# Shaping a nanobody interface against a Treponema 2Fe-2S protein

The target is a 2Fe-2S ferredoxin-type domain-containing protein from Treponema, and the binder is a 123-residue nanobody.

Target sequence: MKIRFHLNNVAVEIEADADERLADVLRRDFGLLSVRKSCMQGTCGSCTVLLNDHPVPSCRLPIFAVAGKSIITLEAFSATPEYNDIIAAFDKEGITLCGFCSAGTILTAHSIVQKHWNPTDEQIRDAYIGIMCRCTDIVSITAALKQVCRSKRSKRHEK

Starting nanobody: EVQLVESGGGVVQPGGSLRLSCAASGFTFSDYFMYWYRQAAGIERELIASIQPEGVTSYVDSVKGRFTISRDNSENTMYLQMNSLRAEDTGLYYCTAKNIPRRPGSGSRNEYWGQGTLVTVSS

Predicted starting complex, target first:
Amino acid sequence: MKIRFHLNNVAVEIEADADERLADVLRRDFGLLSVRKSCMQGTCGSCTVLLNDHPVPSCRLPIFAVAGKSIITLEAFSATPEYNDIIAAFDKEGITLCGFCSAGTILTAHSIVQKHWNPTDEQIRDAYIGIMCRCTDIVSITAALKQVCRSKRSKRHEK
Amino acid sequence: EVQLVESGGGVVQPGGSLRLSCAASGFTFSDYFMYWYRQAAGIERELIASIQPEGVTSYVDSVKGRFTISRDNSENTMYLQMNSLRAEDTGLYYCTAKNIPRRPGSGSRNEYWGQGTLVTVSS
């Protein structure tokens, strides 16, 4: 079947079996290698993409589920100022990402920063439930995200 | 007639650099997704880098930070700058082009492959 969607802000059309996994299509057809395949159960975060701005495990989504929707991978997100802000805060907190969990950790961080001016510890932990990262801990991530959100609040008040 | 012709392969010492080129003809280059594959002896081809028409790039972890894919749409040419070469980078490097339709009801999907250019990293 033909599936039409936006990928990294570009309208695309592919022909695939309707039940093919999004992660497989992204890697095979589009060469988007930031989308990693590991657990294939939605529990590791290595396959995370943004679907209409929400982090989702692409390994659990059939390709037909993205019809008419927008997919952003880490390749496109890494070119944004929002990415730079997150990475700077991670560096300040000493967070080192091993590549395996980078997509899940970063894209989930972005969704929190966009959704909350002042996220609580519980909101941050709840967002990371589907992310199993061995490279860093939730305490360090929480400190980094609170710093990013503090900076955003300060900039808003100055305007 | 569609052609993809790779060039720039050769013998280089570890830590050295090479620049591969892929000259394309017979299709609208600016509309195509472009890829570099690598094949070492006795191993299946692996996708190592890709570049989309709009310039979005992607790399496999083993080459990230060392290799840079680029394209020049005015010259119908894709490049792979390979720095800090290692013995495991030895292999046959293939250029690939795919037409992924961007509008409803647009034309056929096509996939083209070059013949490859050999890179040997040896001390």

Residues are numbered sequentially along each chain, not by an antibody scheme. The target site includes a strand from Val10 to Glu15, helical residues Arg27 to Phe30, the loop beginning at Gly31, and Glu75 and Ala76 on another helix. The nanobody meets it with its framework and its three binding loops, CDR1 to CDR3.

All structures and binding outcomes here are computed, not measured. Each round makes one swap in the running best, initially the starting nanobody.

## Round 1: Y35V

Tyr35 in CDR1 hydrogen-bonds to the backbone of target Asp29 and rests against Gly31. The predicted effect of Y35V on binding is detrimental, and tyrosine stays. The variant has no reliable pose, but valine lacks a hydroxyl and is probably too short to reach the target.

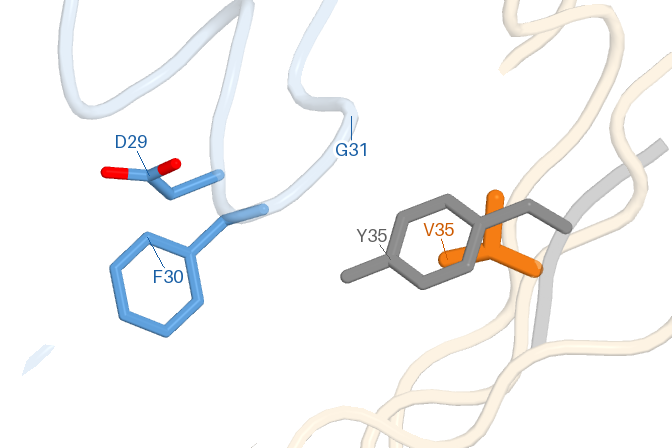
Y35V beside target Asp29, Phe30 and Gly31, with the old side chain gray, the new one orange and target residues blue. Here and below, any dashes link polar atoms that lie close in one sampled model; the text follows the consensus of the predictions, so the two can differ.

## Round 2: G105K

Gly105 in CDR3 only grazes target Arg4 and Glu13. Following G105K, the modelled complex shows impaired binding, so the swap is dropped. The nanobody's placement becomes uncertain. Lysine may be repelled by target Arg4, or the loop may need glycine's flexibility.

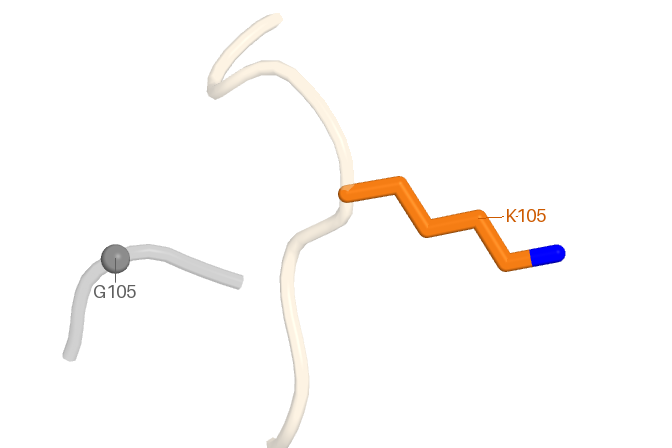
G105K, with the variant laid onto the earlier pose and no target residue close enough to draw.

## Round 3: S58Q

Ser58 in CDR2 hydrogen-bonds to the target backbone at Gly31 and Leu33, lies against Leu32, and both touches and hydrogen-bonds to Glu75. Grafting S58Q onto the running best is predicted to loosen its grip, and serine remains. No dependable pose emerges. Glutamine is probably too long for a position so close to the target backbone.

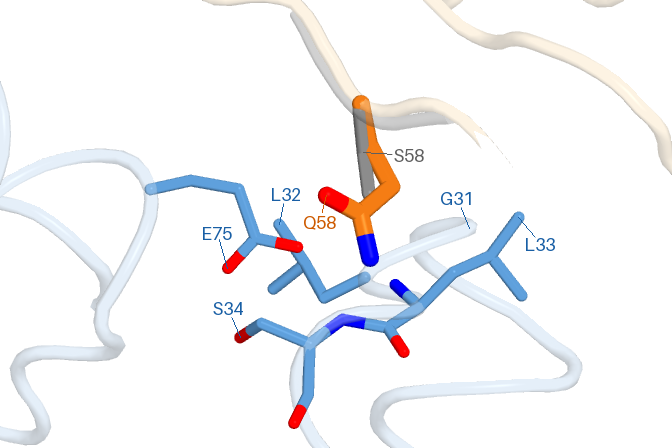
S58Q laid onto the earlier pose, with target Gly31 to Ser34 and Glu75.

## Round 4: S50Y

Ser50 in CDR2 sits against target Gly31 and hydrogen-bonds to its backbone. The computed effect of S50Y is unfavorable, and the swap is set aside. The variant cannot be placed with confidence. An aromatic ring plausibly overfills the space that serine occupies.

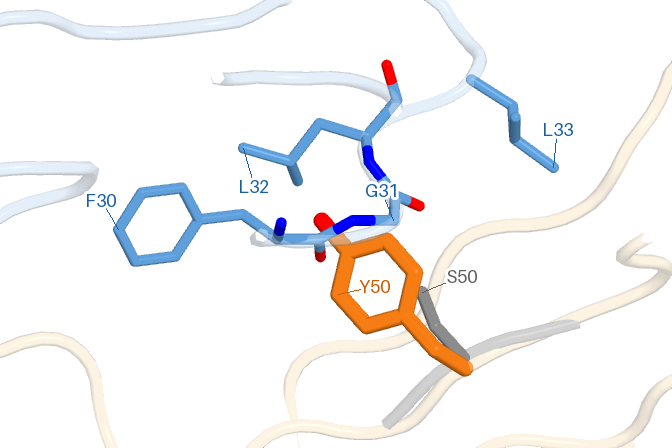
S50Y laid onto the earlier pose, with target Phe30 to Leu33.

## Round 5: E54N

Glu54 in CDR2 leans on target Val10. Following E54N, the complex shows greatly improved predicted binding, and the variant becomes the running best.

Asn54 keeps the Val10 contact and adds a hydrogen bond to the backbone of target Asn8. Its shorter, neutral side chain can donate hydrogen bonds, which a carboxylate cannot, and this likely explains the gain. Elsewhere, binder Tyr35 now meets target Phe30, and the backbone of binder Gly105 hydrogen-bonds to target Glu13.

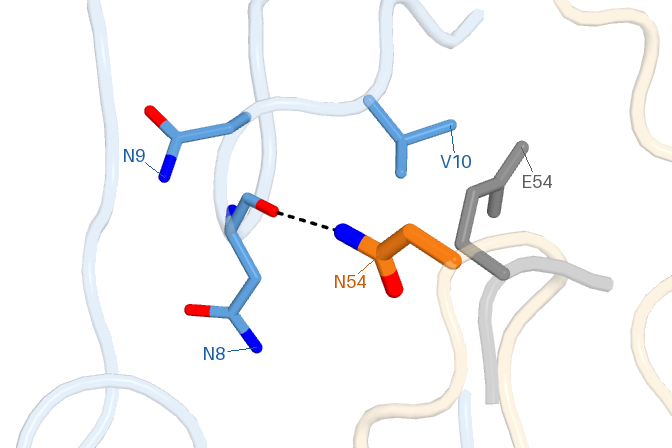
E54N beside target Asn8, Asn9 and Val10.

## Round 6: N54S

Serine now replaces binder Asn54, which engages target Asn8 and Val10. Grafting N54S onto the running best loosens its modelled grip, so asparagine is retained. Ser54 makes no lasting target contact, and binder Tyr35 loses touch with target Phe30. Serine can also donate a hydrogen bond, but apparently lacks the reach.

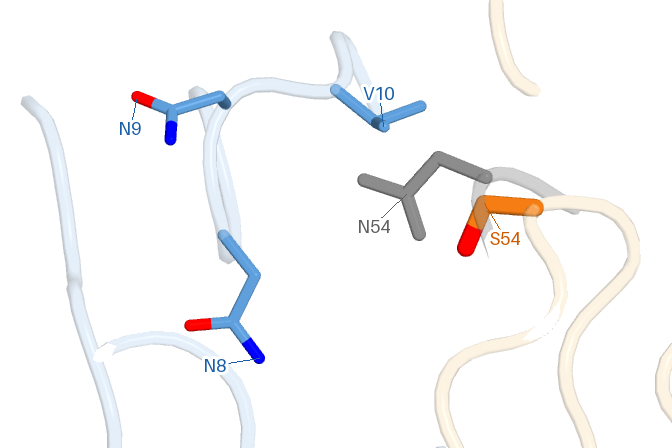
N54S beside target Asn8, Asn9 and Val10.

## Round 7: S58N

In the running best, Ser58 still hydrogen-bonds to target Glu75 and the backbone of Gly31 and Leu33. The predicted effect of S58N is strongly detrimental, and serine stays. The resulting pose is uncertain. Since asparagine and glutamine both fare poorly, polarity alone seems insufficient, and the position probably needs a compact hydroxyl.

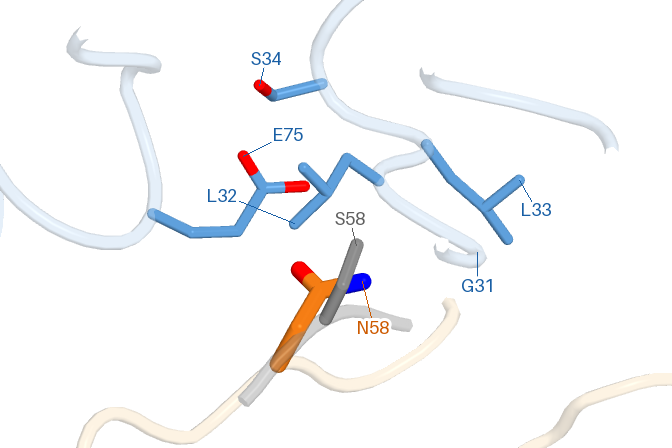
S58N with target Gly31 to Ser34 and Glu75.

## Round 8: F33V

Phe33 in CDR1 presses against target Val12 and Phe30. Following F33V, the modelled complex shows severely impaired binding, and the swap is rejected. Val33 merely brushes target Phe30, although binder Gln52 gains a hydrogen bond to that residue's backbone. Valine is hydrophobic but appears too small to cover this patch.

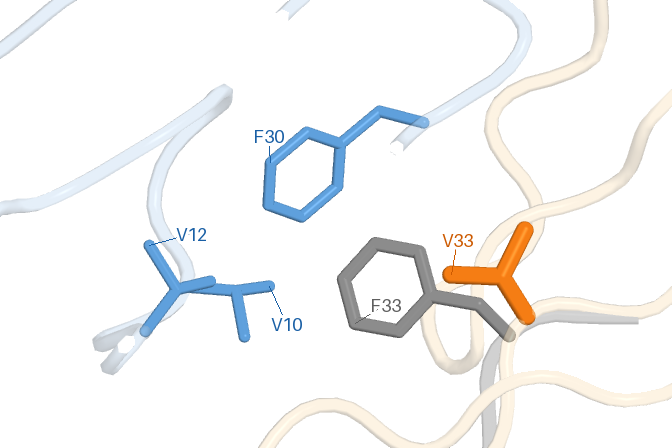
F33V facing target Val10, Val12 and Phe30.

## Round 9: P104T

Pro104 in CDR3 rests on target Arg4. Grafting P104T onto the running best improves its predicted grip, and the swap is carried forward.

Thr104 has no persistent target contact. Binder Gln52 gains a hydrogen bond to target Asn8, while binder Gly105 loses its bond to target Glu13. These contacts do not clearly explain the gain, though removing proline's backbone constraint may let the loop settle differently.

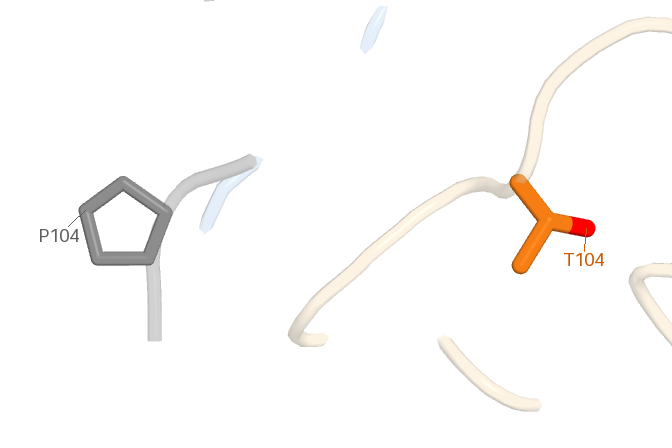
P104T, with the old binder laid onto the new pose and no target residue close enough to draw.

## Round 10: R102K

Arg102 in CDR3 makes only glancing contact with target Glu13. The computed effect of R102K on binding is neutral, and arginine remains. Lys102 finds no steady partner on the target. The swap preserves the charge and probably has little to disturb.

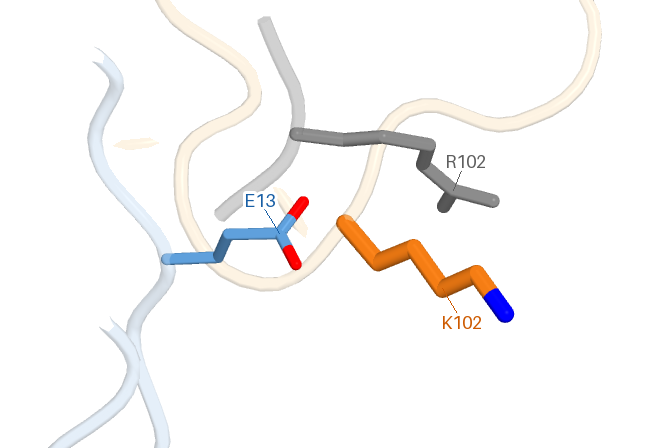
R102K near target Glu13.

## Round 11: I100F

Ile100 in CDR3 lies against target Asp29 and Phe30. Following I100F, the complex shows improved predicted binding, making this variant the running best.

Phe100 keeps those contacts, reaches target Val12 and Ile14, and forms a backbone-to-backbone hydrogen bond with Glu13. Binder Arg102 settles against target Ala11, while binder Lys98 loses its hydrogen bond to the backbone of target Arg28. The larger ring likely fills the hydrophobic space between strand and helix more completely.

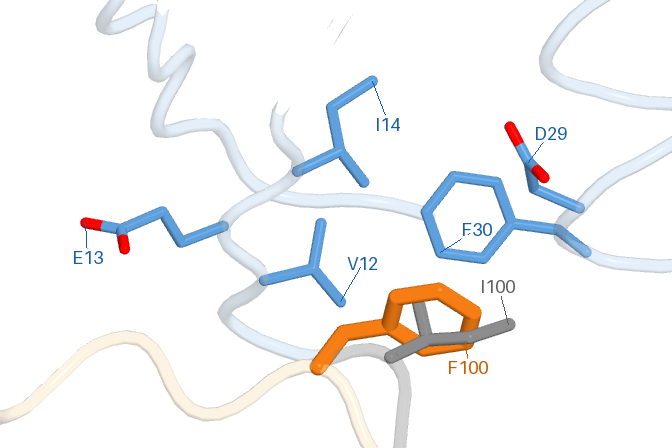
I100F among target Val12, Glu13, Ile14, Asp29 and Phe30.

## Round 12: R102I

Binder Arg102 now lies along target Ala11 and Val12. Grafting R102I onto the running best leaves its modelled grip about the same, so the swap is not kept. Ile102 touches the same residues, plus target Arg4 and Glu13. Together with the lysine result, this suggests a tolerant position where extra contact adds little.

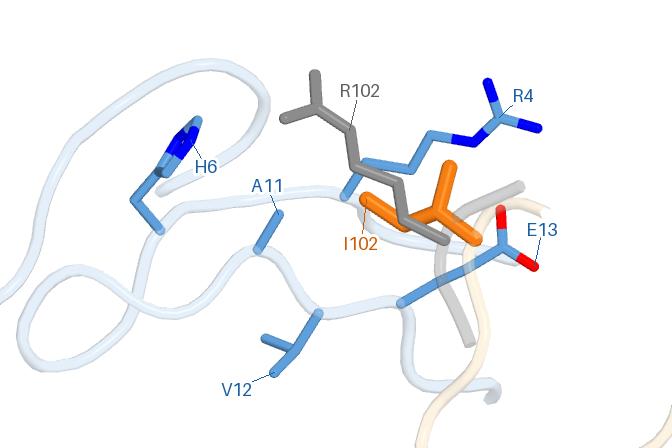
R102I with target Arg4, His6 and Ala11 to Glu13.

## Round 13: Y59Q

Tyr59 in CDR2 skims target Leu33. The predicted effect of Y59Q is neutral, and tyrosine stays. Gln59 touches Leu33 just as lightly, while binder Ser58 loses contact with target Leu32. Position 59 seems too peripheral for its ring to matter.

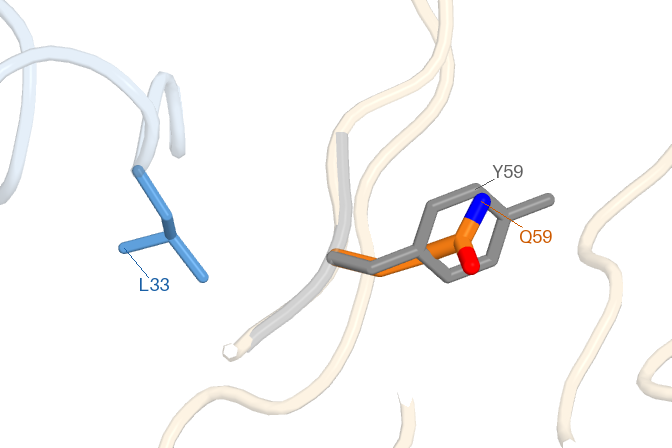
Y59Q near target Leu33.

## Round 14: V56G

Val56 in CDR2 nestles against target Glu75 and Ala76. Following V56G, the complex shows sharply impaired computed binding, and valine is retained.

Gly56 hardly reaches target Glu75. Binder Phe33 and Asn54 both lose target Val10, and target Leu32 contacts binder Gln52 in place of Ser58. Glycine probably both removes local packing and loosens CDR2, unsettling its neighbors.

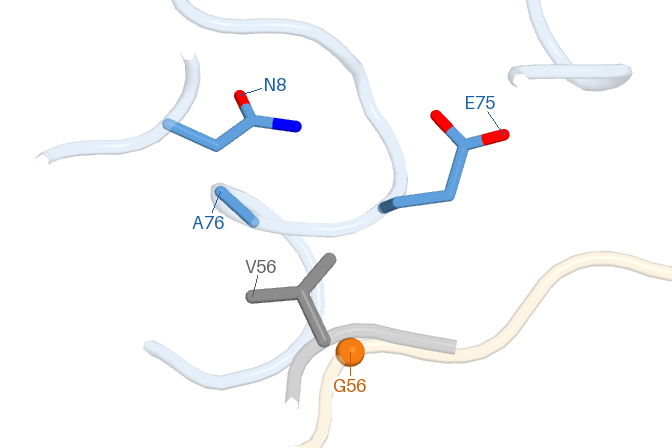
V56G with target Asn8, Glu75 and Ala76.

## Round 15: Q52Y

Gln52 in CDR2 hydrogen-bonds to target Asn8. Grafting Q52Y onto the running best loosens its predicted grip, so glutamine remains.

Tyr52 contacts target Leu7, Asn8, Phe30 and Leu32 and hydrogen-bonds to the Phe30 backbone. The hydrogen bond to Asn8 disappears, as does the contact between binder Ser58 and target Leu32. The ring may crowd the interface, although the contacts alone do not settle the cause.

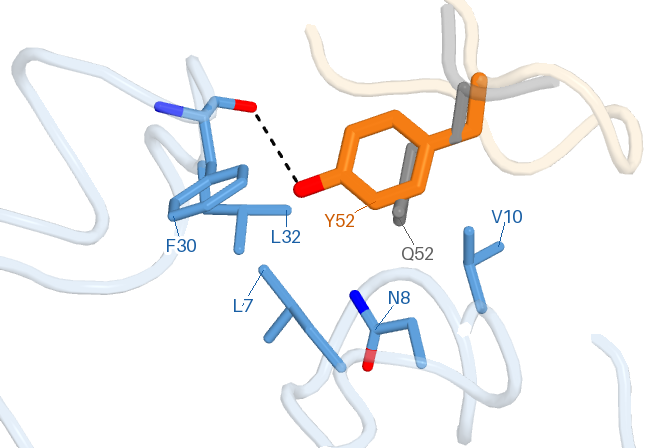
Q52Y among target Leu7, Asn8, Val10, Phe30 and Leu32.

## Round 16: T57P

Thr57 in CDR2 has only marginal contact with target Glu75. The modelled effect of T57P is neutral, and threonine stays. Pro57 is similarly peripheral. Binder Gln52 gains a hydrogen bond to the backbone of target Leu7, and binder Pro53 meets target Val10. The loop appears to accommodate proline without net benefit.

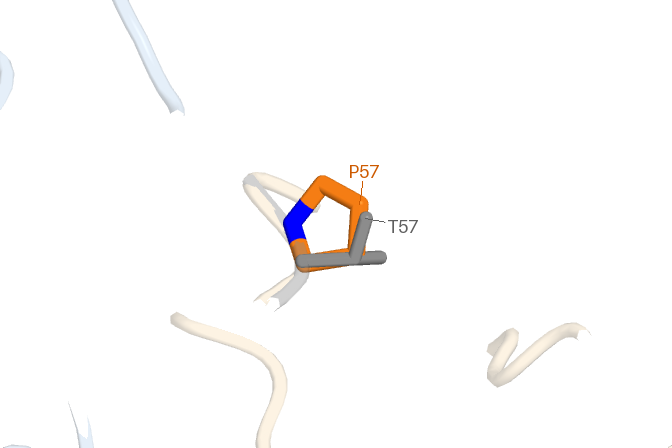
T57P, with no target residue close enough to draw.

## What this target wants from a binder

The best design overall carries E54N, I100F and P104T, and is predicted to bind far better than the start, with a confidently modelled interface.

Final nanobody: EVQLVESGGGVVQPGGSLRLSCAASGFTFSDYFMYWYRQAAGIERELIASIQPNGVTSYVDSVKGRFTISRDNSENTMYLQMNSLRAEDTGLYYCTAKNFPRRTGSGSRNEYWGQGTLVTVSS

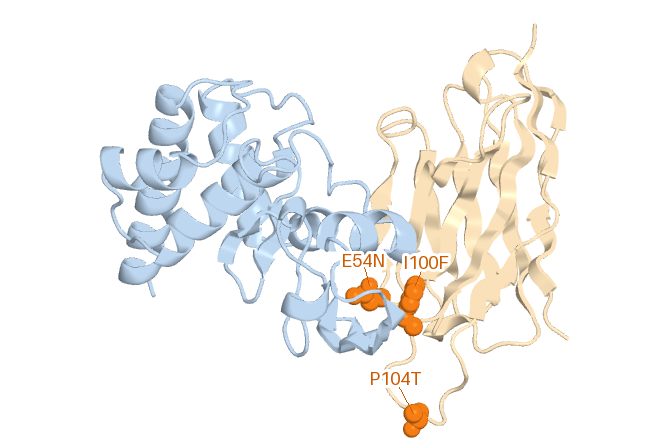
The whole final complex, with the target pale blue, the binder pale orange and the side chains that differ from the start as orange spheres.

The predictions favor aromatic rings around target Phe30. Binder Phe33 and Phe100 span the hydrophobic surface between that residue and the strand, while Tyr35 adds a hydrogen bond to the target backbone. Smaller aliphatic side chains fare worse at each of these positions.

In CDR2, they favor closely fitted side chains: serines at 50 and 58 against the target's Gly31 loop, Gln52 and Asn54 bonding to target Asn8, and Val56 against target Glu75 and Ala76. Binder Leu47 meets target Gly31 and Leu33, and binder Asp61 and Arg109 form salt bridges with target Arg36 and Asp29, respectively, though no swap tests these three binder residues.

Binder positions 57, 59 and 102 tolerate the swaps tried, and threonine is preferred to proline at 104. The predictions argue against larger side chains at 50, 52 and 58, glutamate or serine at 54, glycine at 56 and lysine at 105.